# Editing a nanobody against a bacterial DUF211 domain-containing protein

Target, a DUF211 domain-containing protein: MESVKRVVLDVLKPHQPNALEFSKAIAEVGNDYRVKLTVVEVDENTETLQIEIIGSSIDFEAVQATITSLGGSLHSIDEVEVLSEEDTE

Starting nanobody binder, numbered sequentially: EVQLLESGGGEVQPGGSLRLSCAASGFENDNYDPSWYRQAPGKQREWVSTILFKGGKLYAESVKGRFTISRDNAKNTLYLQMSSLRAEDTAVYYCARHYRSSSSRSGDPRLVWGQGTLVTVKP

In silico complex, binder last:
């Protein structure tokens, strides 16, 4: 089975929720996600982010849903790392 | 087929309370971060509150301490308890929820909106 181990996302976010809350929300999508959020640019009403997520099997649909639910917009998937495995664990 | 229906809006005096409901139908068992948004006249729609996957609750700073989001999964209903209402809370309130079909045709989750319920806080 193939599983997504790492993604790097280009995301546009409104100022609220703040970057810490936004990062925690994404991390809570999975049980073992490690999230690194970098603020690339801050405009009057929005922030441009690069978000790296590492996990054993990343549920991209759920990550995207969380981003959208908090008012964010996914602009691109900049990096993806996938591993082919027979079983997860 | 999937639908969200807000209710509970109305007119209220400053300092008053209202409880909004959002009944969901046609959704399967996934429930990605149900949310409330609002749009005041002449303004852009703004995020108000979200329940995260694991139950954590987030609120916009302007409503923190006054609004409480909750849900009843058995009734497939999202709530927003609003208290200490102010004139600036006057808006159409929308619930939003992702739809994810367990069957094939569309794999992508998409954000579904309700029609909105009007809350008017009299000056």
């Amino acid at each position: 089975m193939e599983s997504v181990k790492r993604v790097v996302l280009d995301v546009l976010k409104p100022h609220q929720p703040n970057a810490l809350e936004f990062s925690k929300a994404i991390a809570e999508v999975g049980n073992d996600y490690r999230v690194k959020l970098t603020v690339v640019e801050v405009d009057e009403n929005t922030e441009t982010l690069q978000i790296e997520i590492i996990g054993s099997s990343i549920d991209f649909e759920a990550v995207q849903a969380t981003i959208t639910s908090l008012g964010g917009s996914l602009h691109s998937i900049d990096e993806v790392e996938v591993l082919s495995e027979e079983d997860t664990e | 087929e999937v639908q969200l229906l807000e209710s509970g809006g109305g007119e209220v005096q400053p300092g008053g309370s209202l409880r909004l409901s959002c009944a969901a139908s046609g959704f399967e068992n996934d429930n990605y971060d149900p949310s409330w948004y609002r749009q005041a006249p002449g303004k852009q729609r703004e995020w108000v509150s979200t329940i995260l996957f694991k139950g954590g609750k987030l609120y916009a700073e302007s409503v923190k301490g006054r609004f409480t989001i909750s849900r009843d999964n058995a009734k497939n209903t999202l709530y927003l308890q609003m208290s200490s209402l102010r004139a600036e809370d006057t808006a159409v309130y929308y619930c939003a929820r992702h739809y994810r079909s367990s069957s094939s045709r569309s794999g992508d989750p998409r954000l579904v909106w309700g029609q909105g319920t009007l809350v008017t806080v009299k000056p």

All structures and effects described here came from computational prediction, and none was measured.

## Candidate 1

Changing binder Ser35 to Phe and Arg100 to Tyr was predicted to impair binding severely. Ser35 had hydrogen-bonded to the backbone of target Ser69, and Arg100 had formed salt bridges with target Asp59 and Glu61. The candidate could not be placed reliably, so the lost serine hydroxyl, lost charge and added bulk all remained possible causes. The starting sequence stayed the working design.

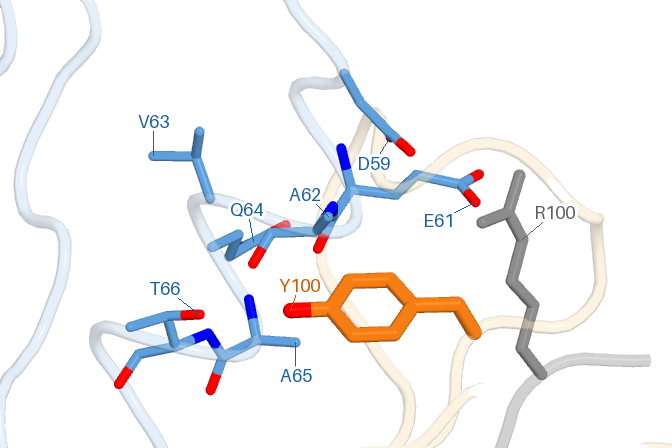
Arg100 to Tyr on the earlier pose, with the old side chain gray, the new one orange, and target residues, including Asp59 and Glu61, blue. In every panel, a dashed line is a polar contact in that particular model; the discussion ignores those that don't recur across predictions.

## Candidate 2

Editing binder Lys57 to Thr was predicted to be neutral, and the edit was not kept. Neither side chain made a lasting target contact from this CDR2 position, which probably explains why removing the charge mattered so little.

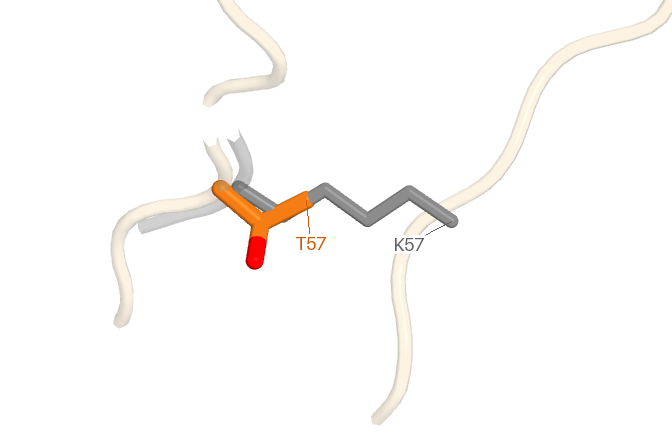
Lys57 to Thr, with no target residue near enough to be drawn.

## Candidate 3

With binder Tyr32 changed to Asn and Pro109 to His, predicted affinity stayed about level, and neither edit was retained. Asn32 gave up the tyrosine's packing against target Ala62 and Ala65, and binder Trp47 lost touch with target Leu70. Where proline had rested against target Glu61, His109 hydrogen-bonded to it and also reached target Gln64. These gains and losses may have cancelled.

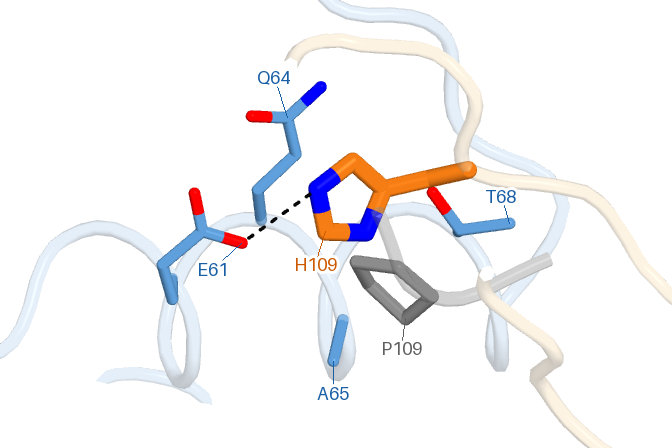
Pro109 to His near target Glu61 and Gln64, with the old binder laid onto the new pose.

## Candidate 4

Changing binder Tyr32 to Trp and Asp33 to His was expected to give a weaker binder, so the working design stood. The original CDR1 pair had touched target Ala62, Ala65, Thr66 and Ser69. Two larger side chains may have fitted poorly against this helix, but no dependable pose emerged to show it.

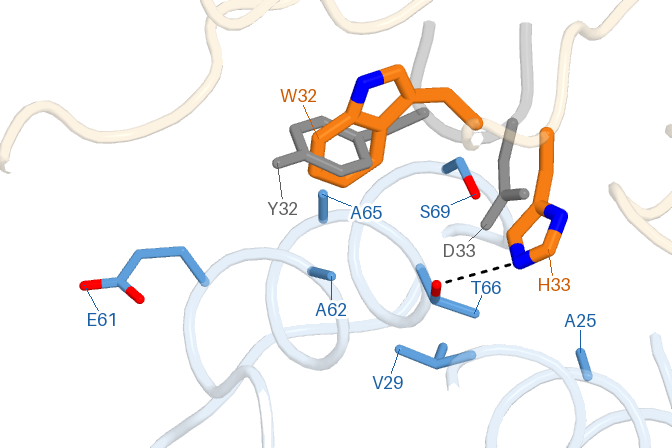
Asp33 to His and Tyr32 to Trp beside target Ala62, Ala65, Thr66 and Ser69.

## Candidate 5

After binder Ser35 and Thr50 were each changed to Ile and Lys54 to Tyr, predicted affinity fell steeply, and the edits were dropped. Ser35 had bonded to the backbone of target Ser69, Thr50 had touched target Leu70, and Lys54 had lain along target Glu28 while bonding to the Gly30 backbone. Isoleucine cannot supply serine's hydrogen bond, but with three edits and an uncertain pose, no single cause could be assigned.

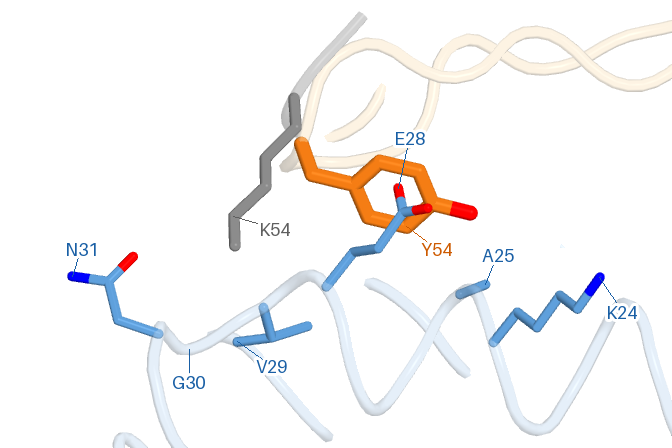
Lys54 to Tyr on the earlier pose, near target Glu28, Gly30 and Asn31.

## Candidate 6

Together, binder Lys57 to Thr, Arg100 to Ala and Gly107 to Phe were predicted to be neutral and were not carried forward. Ala100 lost the salt bridges to target Asp59 and Glu61, while Phe107 lay against target Glu61 and Ala65, where glycine had only grazed Glu61. Thr57 made no stable contact. Binder Thr50 gained a bond to the target Ser69 backbone, and binder Tyr32 left target Ala62. The salt bridges thus appeared dispensable, at least alongside new contacts.

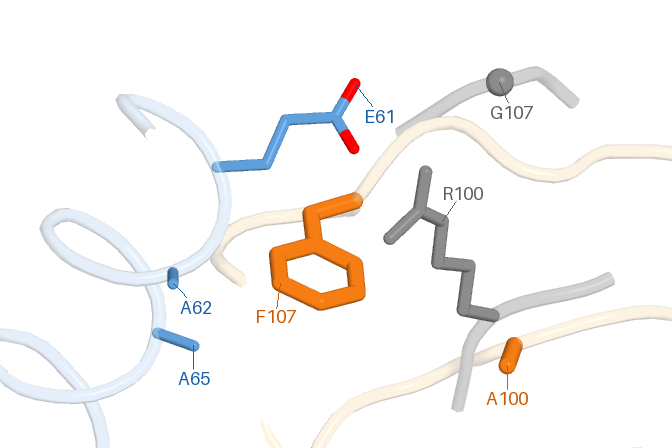
Gly107 to Phe and Arg100 to Ala near target Glu61, Ala62 and Ala65, with the old binder laid onto the new pose.

## Candidate 7

Binder Asp33 to Gln left predicted affinity essentially unchanged and was not adopted. Glutamine preserved the hydrogen bond and packing with target Thr66 and the main-chain bond to target Ser69, although binder Tyr32 lost contact with target Ala62. Position 33 did not seem to need a negative charge.

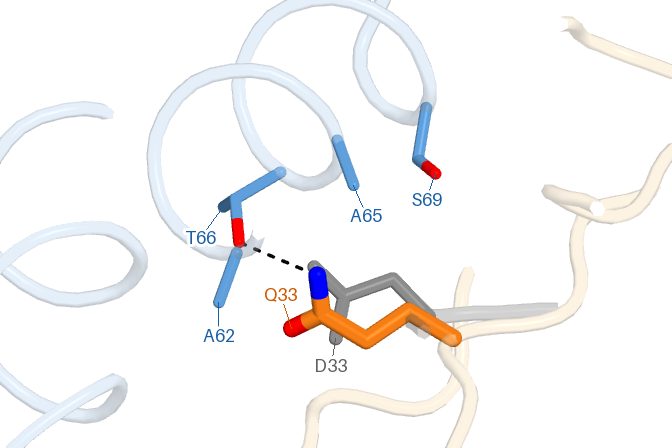
Asp33 to Gln beside target Thr66 and Ser69.

## Candidate 8

Changing binder Gly107 to Leu was predicted to improve binding, and this candidate became the working design. Glycine had scarcely reached target Glu61, whereas leucine packed against target Phe60 and hydrogen-bonded through its backbone to target Gln64. Binder Asp33 and Pro109 also gained packing with target Ser69 and Gln64, respectively. A hydrophobic side chain may have helped seat CDR3, although phenylalanine had brought no net gain among the edits of candidate 6.

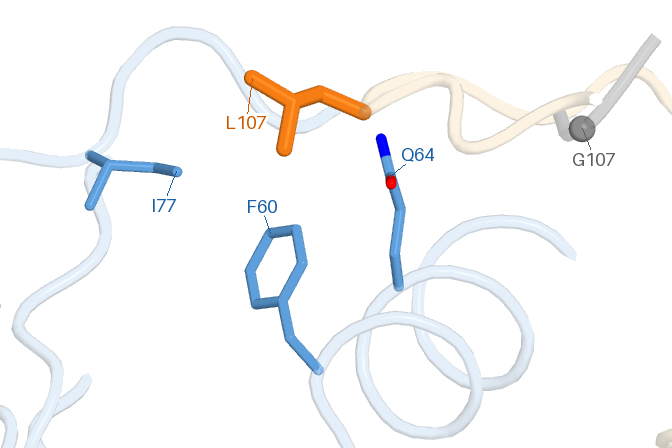
Gly107 to Leu near target Phe60, Gln64 and Ile77, with the old binder laid onto the new pose.

## Candidate 9

The pairing of binder Thr50 to Gln with Leu107 to Ile was predicted to be strongly deleterious and was discarded. Thr50 had sat against target Leu70, and Leu107 against target Phe60. The longer, polar glutamine might have suited the Leu70 surface poorly, but the modelled complex was too uncertain to separate the two edits.

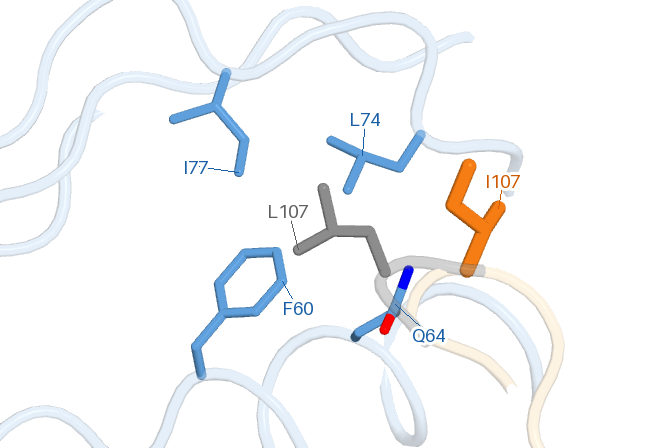
Leu107 to Ile with target Phe60, Gln64, Leu74 and Ile77.

## Candidate 10

When binder Gly56 was changed to Ser and Leu107 to Ile, predicted affinity rose, and both edits entered the working design. Ser56 added a hydrogen bond to target Glu28 where glycine had made no regular contact. Ile107 met target Ala62 in place of Phe60 and Gln64. Binder Tyr32 gained a bond to target Thr66, while binder Arg100 lost its salt bridge to target Glu61. Neither edit was isolated, but the tolerance of Ile107 here pointed to Gln50 as the liability in candidate 9.

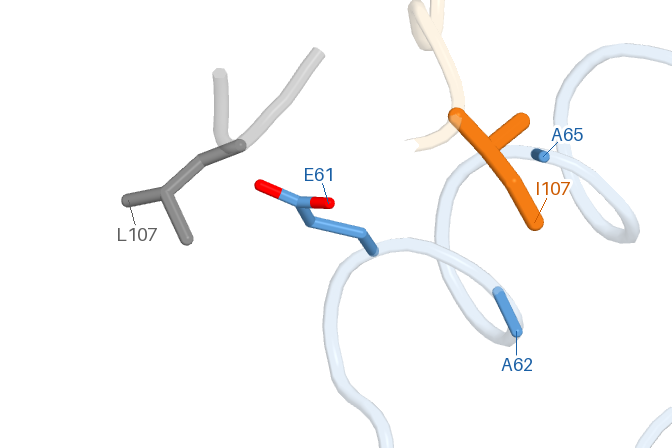
Leu107 to Ile near target Glu61, Ala62 and Ala65, with the old binder laid onto the new pose.

## Candidate 11

A candidate combining binder Tyr32 to Leu, His98 to Phe and Arg105 to Lys was expected to be a much weaker binder and was set aside. Leu32 lost the tyrosine's packing with target Ala62 and Ala65 and its hydrogen bonds to Thr66 and the Ala62 backbone. Phe98 still touched target Ala65 and Thr68 but lacked histidine's bonds to Ser69 and the Ala65 backbone. Position 105 stayed out of contact, while binder Tyr37, Lys54 and Ile107 also shed interactions. Losing polar contacts along one helix at both 32 and 98 plausibly contributed.

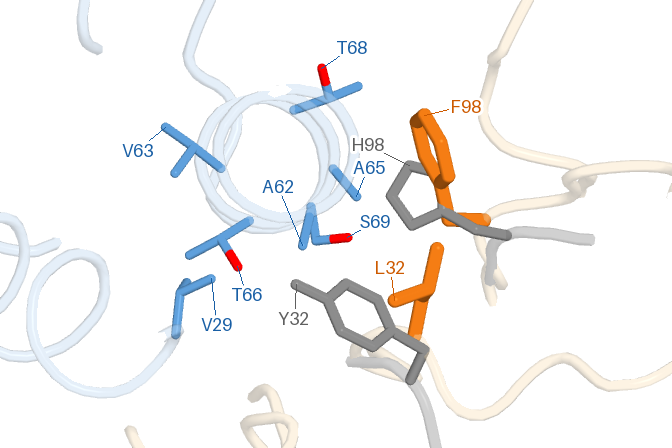
His98 to Phe and Tyr32 to Leu against target Ala62, Ala65, Thr66, Thr68 and Ser69.

## Candidate 12

Binder Asp33 to Pro, His98 to Phe and Ser101 to Gly were jointly predicted to be beneficial, and all joined the working design. Pro33 kept the main-chain bond to target Ser69 but lost the bond to Thr66. Phe98 packed against target Gln64 and Ala65 without histidine's hydrogen bonds, and position 101 made no persistent contact before or after. Binder Tyr32, Tyr37 and Lys54 also lost hydrogen bonds, but binder Phe53 gained packing with target Val29 and Ala62, as did binder Leu58 with target Glu21.

Better packing may have outweighed the polar losses, though no edit could be credited alone. The tolerance of Phe98 here cast suspicion on Leu32 in candidate 11.

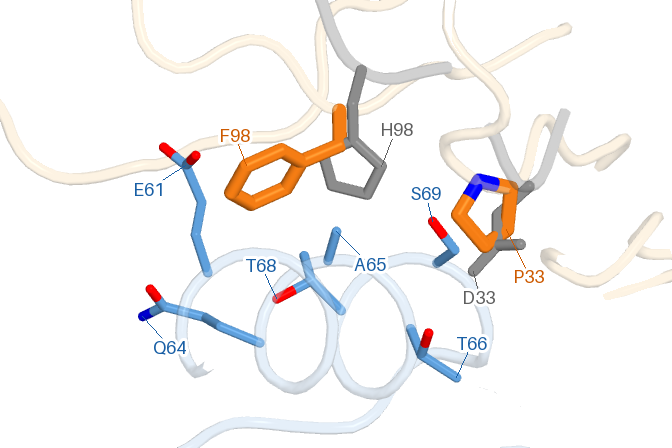
His98 to Phe and Asp33 to Pro alongside target Gln64, Ala65, Thr66 and Ser69.

## Candidate 13

Editing binder Leu111 to Glu was predicted to impair binding, so leucine stayed. Both side chains lay against target Thr68. Binder Pro33 lost its backbone bond to target Ser69, while binder Tyr37 gained a bond to the target Thr68 backbone. The cost may have come from partly shielding a carboxylate from water without a positive partner.

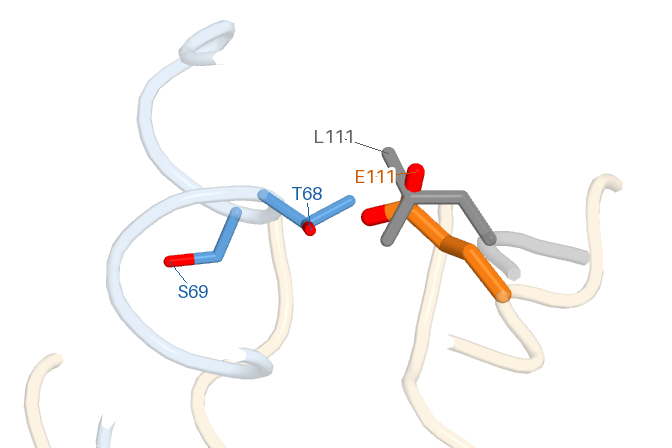
Leu111 to Glu next to target Thr68 and Ser69.

## Candidate 14

With binder Tyr32 changed to Arg, Leu52 to His and Ser56 to Asp, predicted affinity fell sharply, and none was kept. Tyr32 had engaged target Glu61 and Ala65, Leu52 had covered target Ala25, and Ser56 had bonded to target Glu28. No credible pose was obtained. Aspartate might have repelled Glu28, and histidine might have matched the nonpolar Ala25 poorly.

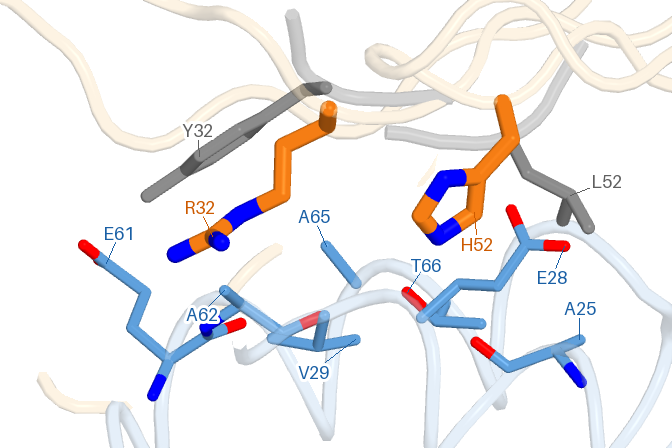
Tyr32 to Arg and Leu52 to His on the earlier pose, near target Ala25, Glu28, Glu61 and Ala65.

## Candidate 15

On its own, binder Leu52 to Lys was predicted to be highly deleterious and was rejected. Leucine had rested on the methyl group of target Ala25, and with lysine the binder had no well-defined placement. This isolated edit suggested that the spot favors a nonpolar partner and accommodates a charged one badly.

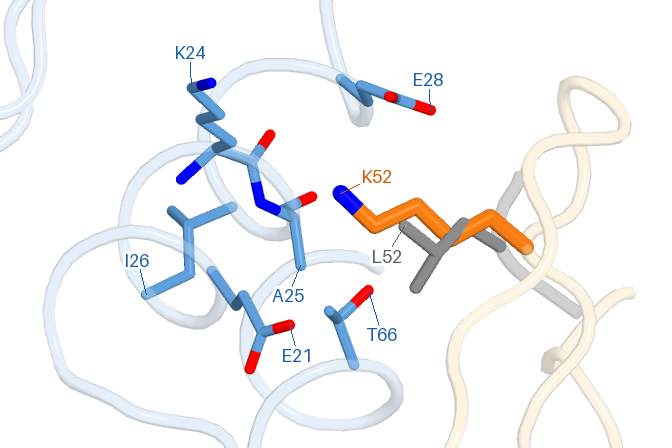
Leu52 to Lys on the earlier pose, among target Glu21, Lys24, Ala25 and Glu28.

## Candidate 16

Changing binder Ser35 to Lys, Leu52 to Ile and Lys54 to Glu was predicted to impair binding greatly, leaving the working design as it was. The original residues had contacted target Ser69, Ala25 and the stretch from Glu28 to Asn31, respectively, and the new contacts could not be established. Lys35 may have been too large, in keeping with the other replacements of Ser35, and Glu54 may have repelled target Glu28. The part played by Ile52 was unresolved.

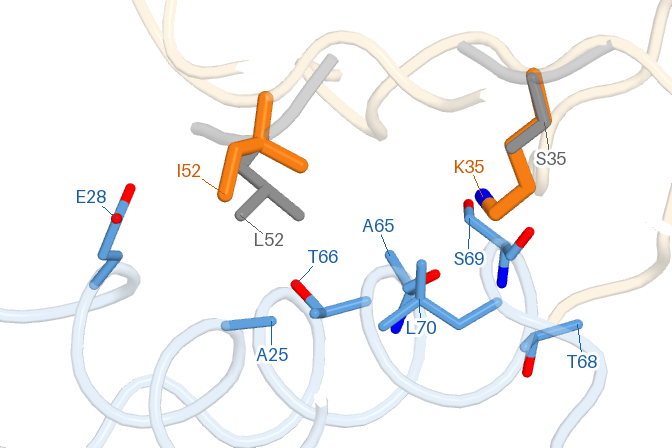
Ser35 to Lys and Leu52 to Ile on the earlier pose, near target Ala25, Ser69 and Leu70.

## Candidate 17

Binder Tyr32 to Leu with Leu58 to Tyr was expected to yield a far weaker binder and was not retained. Leu32 touched target Ala62 instead of Glu61 and Ala65. Tyr58 replaced leucine's packing against target Glu21 with a bond to its backbone and reached target Pro17, Ala25 and Leu70. However, the binder shifted, and its Pro33, Ser35 and Tyr37 all lost their hydrogen bonds to target Ser69. New contacts, including binder Trp47 with target Ser69 and binder Arg100 with target Asp59, apparently did not compensate.

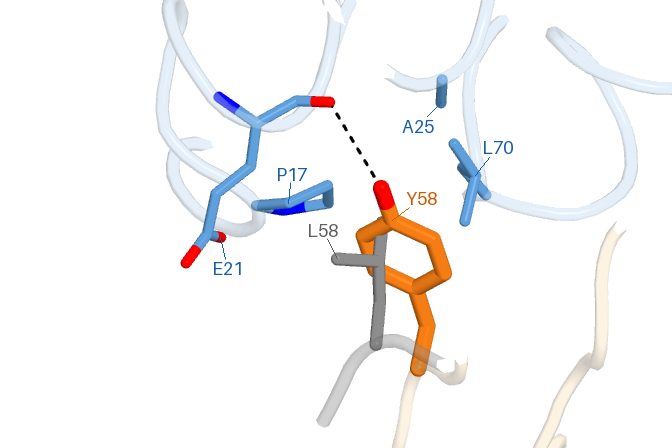
Leu58 to Tyr with target Pro17, Glu21, Ala25 and Leu70.

## Final design and target preferences

Candidate 12 was the best overall, with a confidently modelled interface and much higher predicted affinity than the start. It carried Asp33 to Pro, Gly56 to Ser, His98 to Phe, Ser101 to Gly and Gly107 to Ile.

Final sequence: EVQLLESGGGEVQPGGSLRLSCAASGFENDNYPPSWYRQAPGKQREWVSTILFKGSKLYAESVKGRFTISRDNAKNTLYLQMSSLRAEDTAVYYCARFYRGSSSRSIDPRLVWGQGTLVTVKP

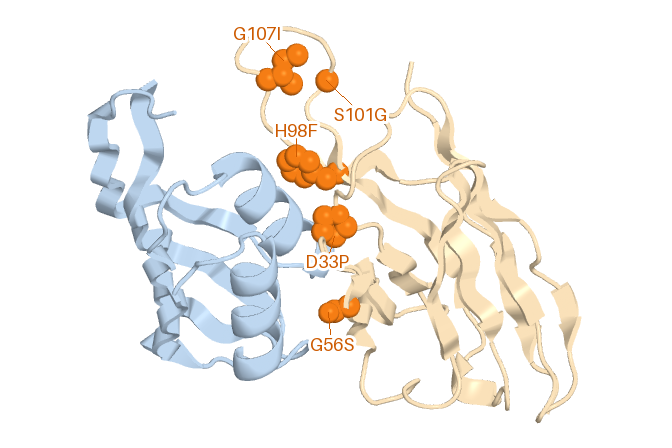
The final complex, with the target pale blue, the binder pale orange and side chains that differ from the start as orange spheres.

The predictions favored a binder that held target Ser69 through the backbone of residue 33 and the hydroxyls of Ser35 and Tyr37, with binder Trp47 and Thr50 against target Leu70. In CDR2, they favored nonpolar Leu52 on target Ala25 and Phe53 on target Val29 and Ala62, with the hydrogen-bond donors Lys54 and Ser56 near target Glu28. Along the target helix from Glu61 to Thr68, the preferred binder offered aromatic Tyr32 and Phe98 and nonpolar Leu111. An aliphatic residue at binder position 107 was also favored, although Ile107 kept no steady contact in the final model.

The clearest things to avoid were lysine at binder position 52 and glutamate at 111, each predicted to be deleterious alone. Larger residues at 35 or 50 and replacements of Lys54 were disfavored too, but were tried only in combination. The same held for most replacements of Tyr32, although the candidate with asparagine there was neutral. Added contacts were not favored when they came with a shifted pose and the loss of the existing bonds to target Ser69.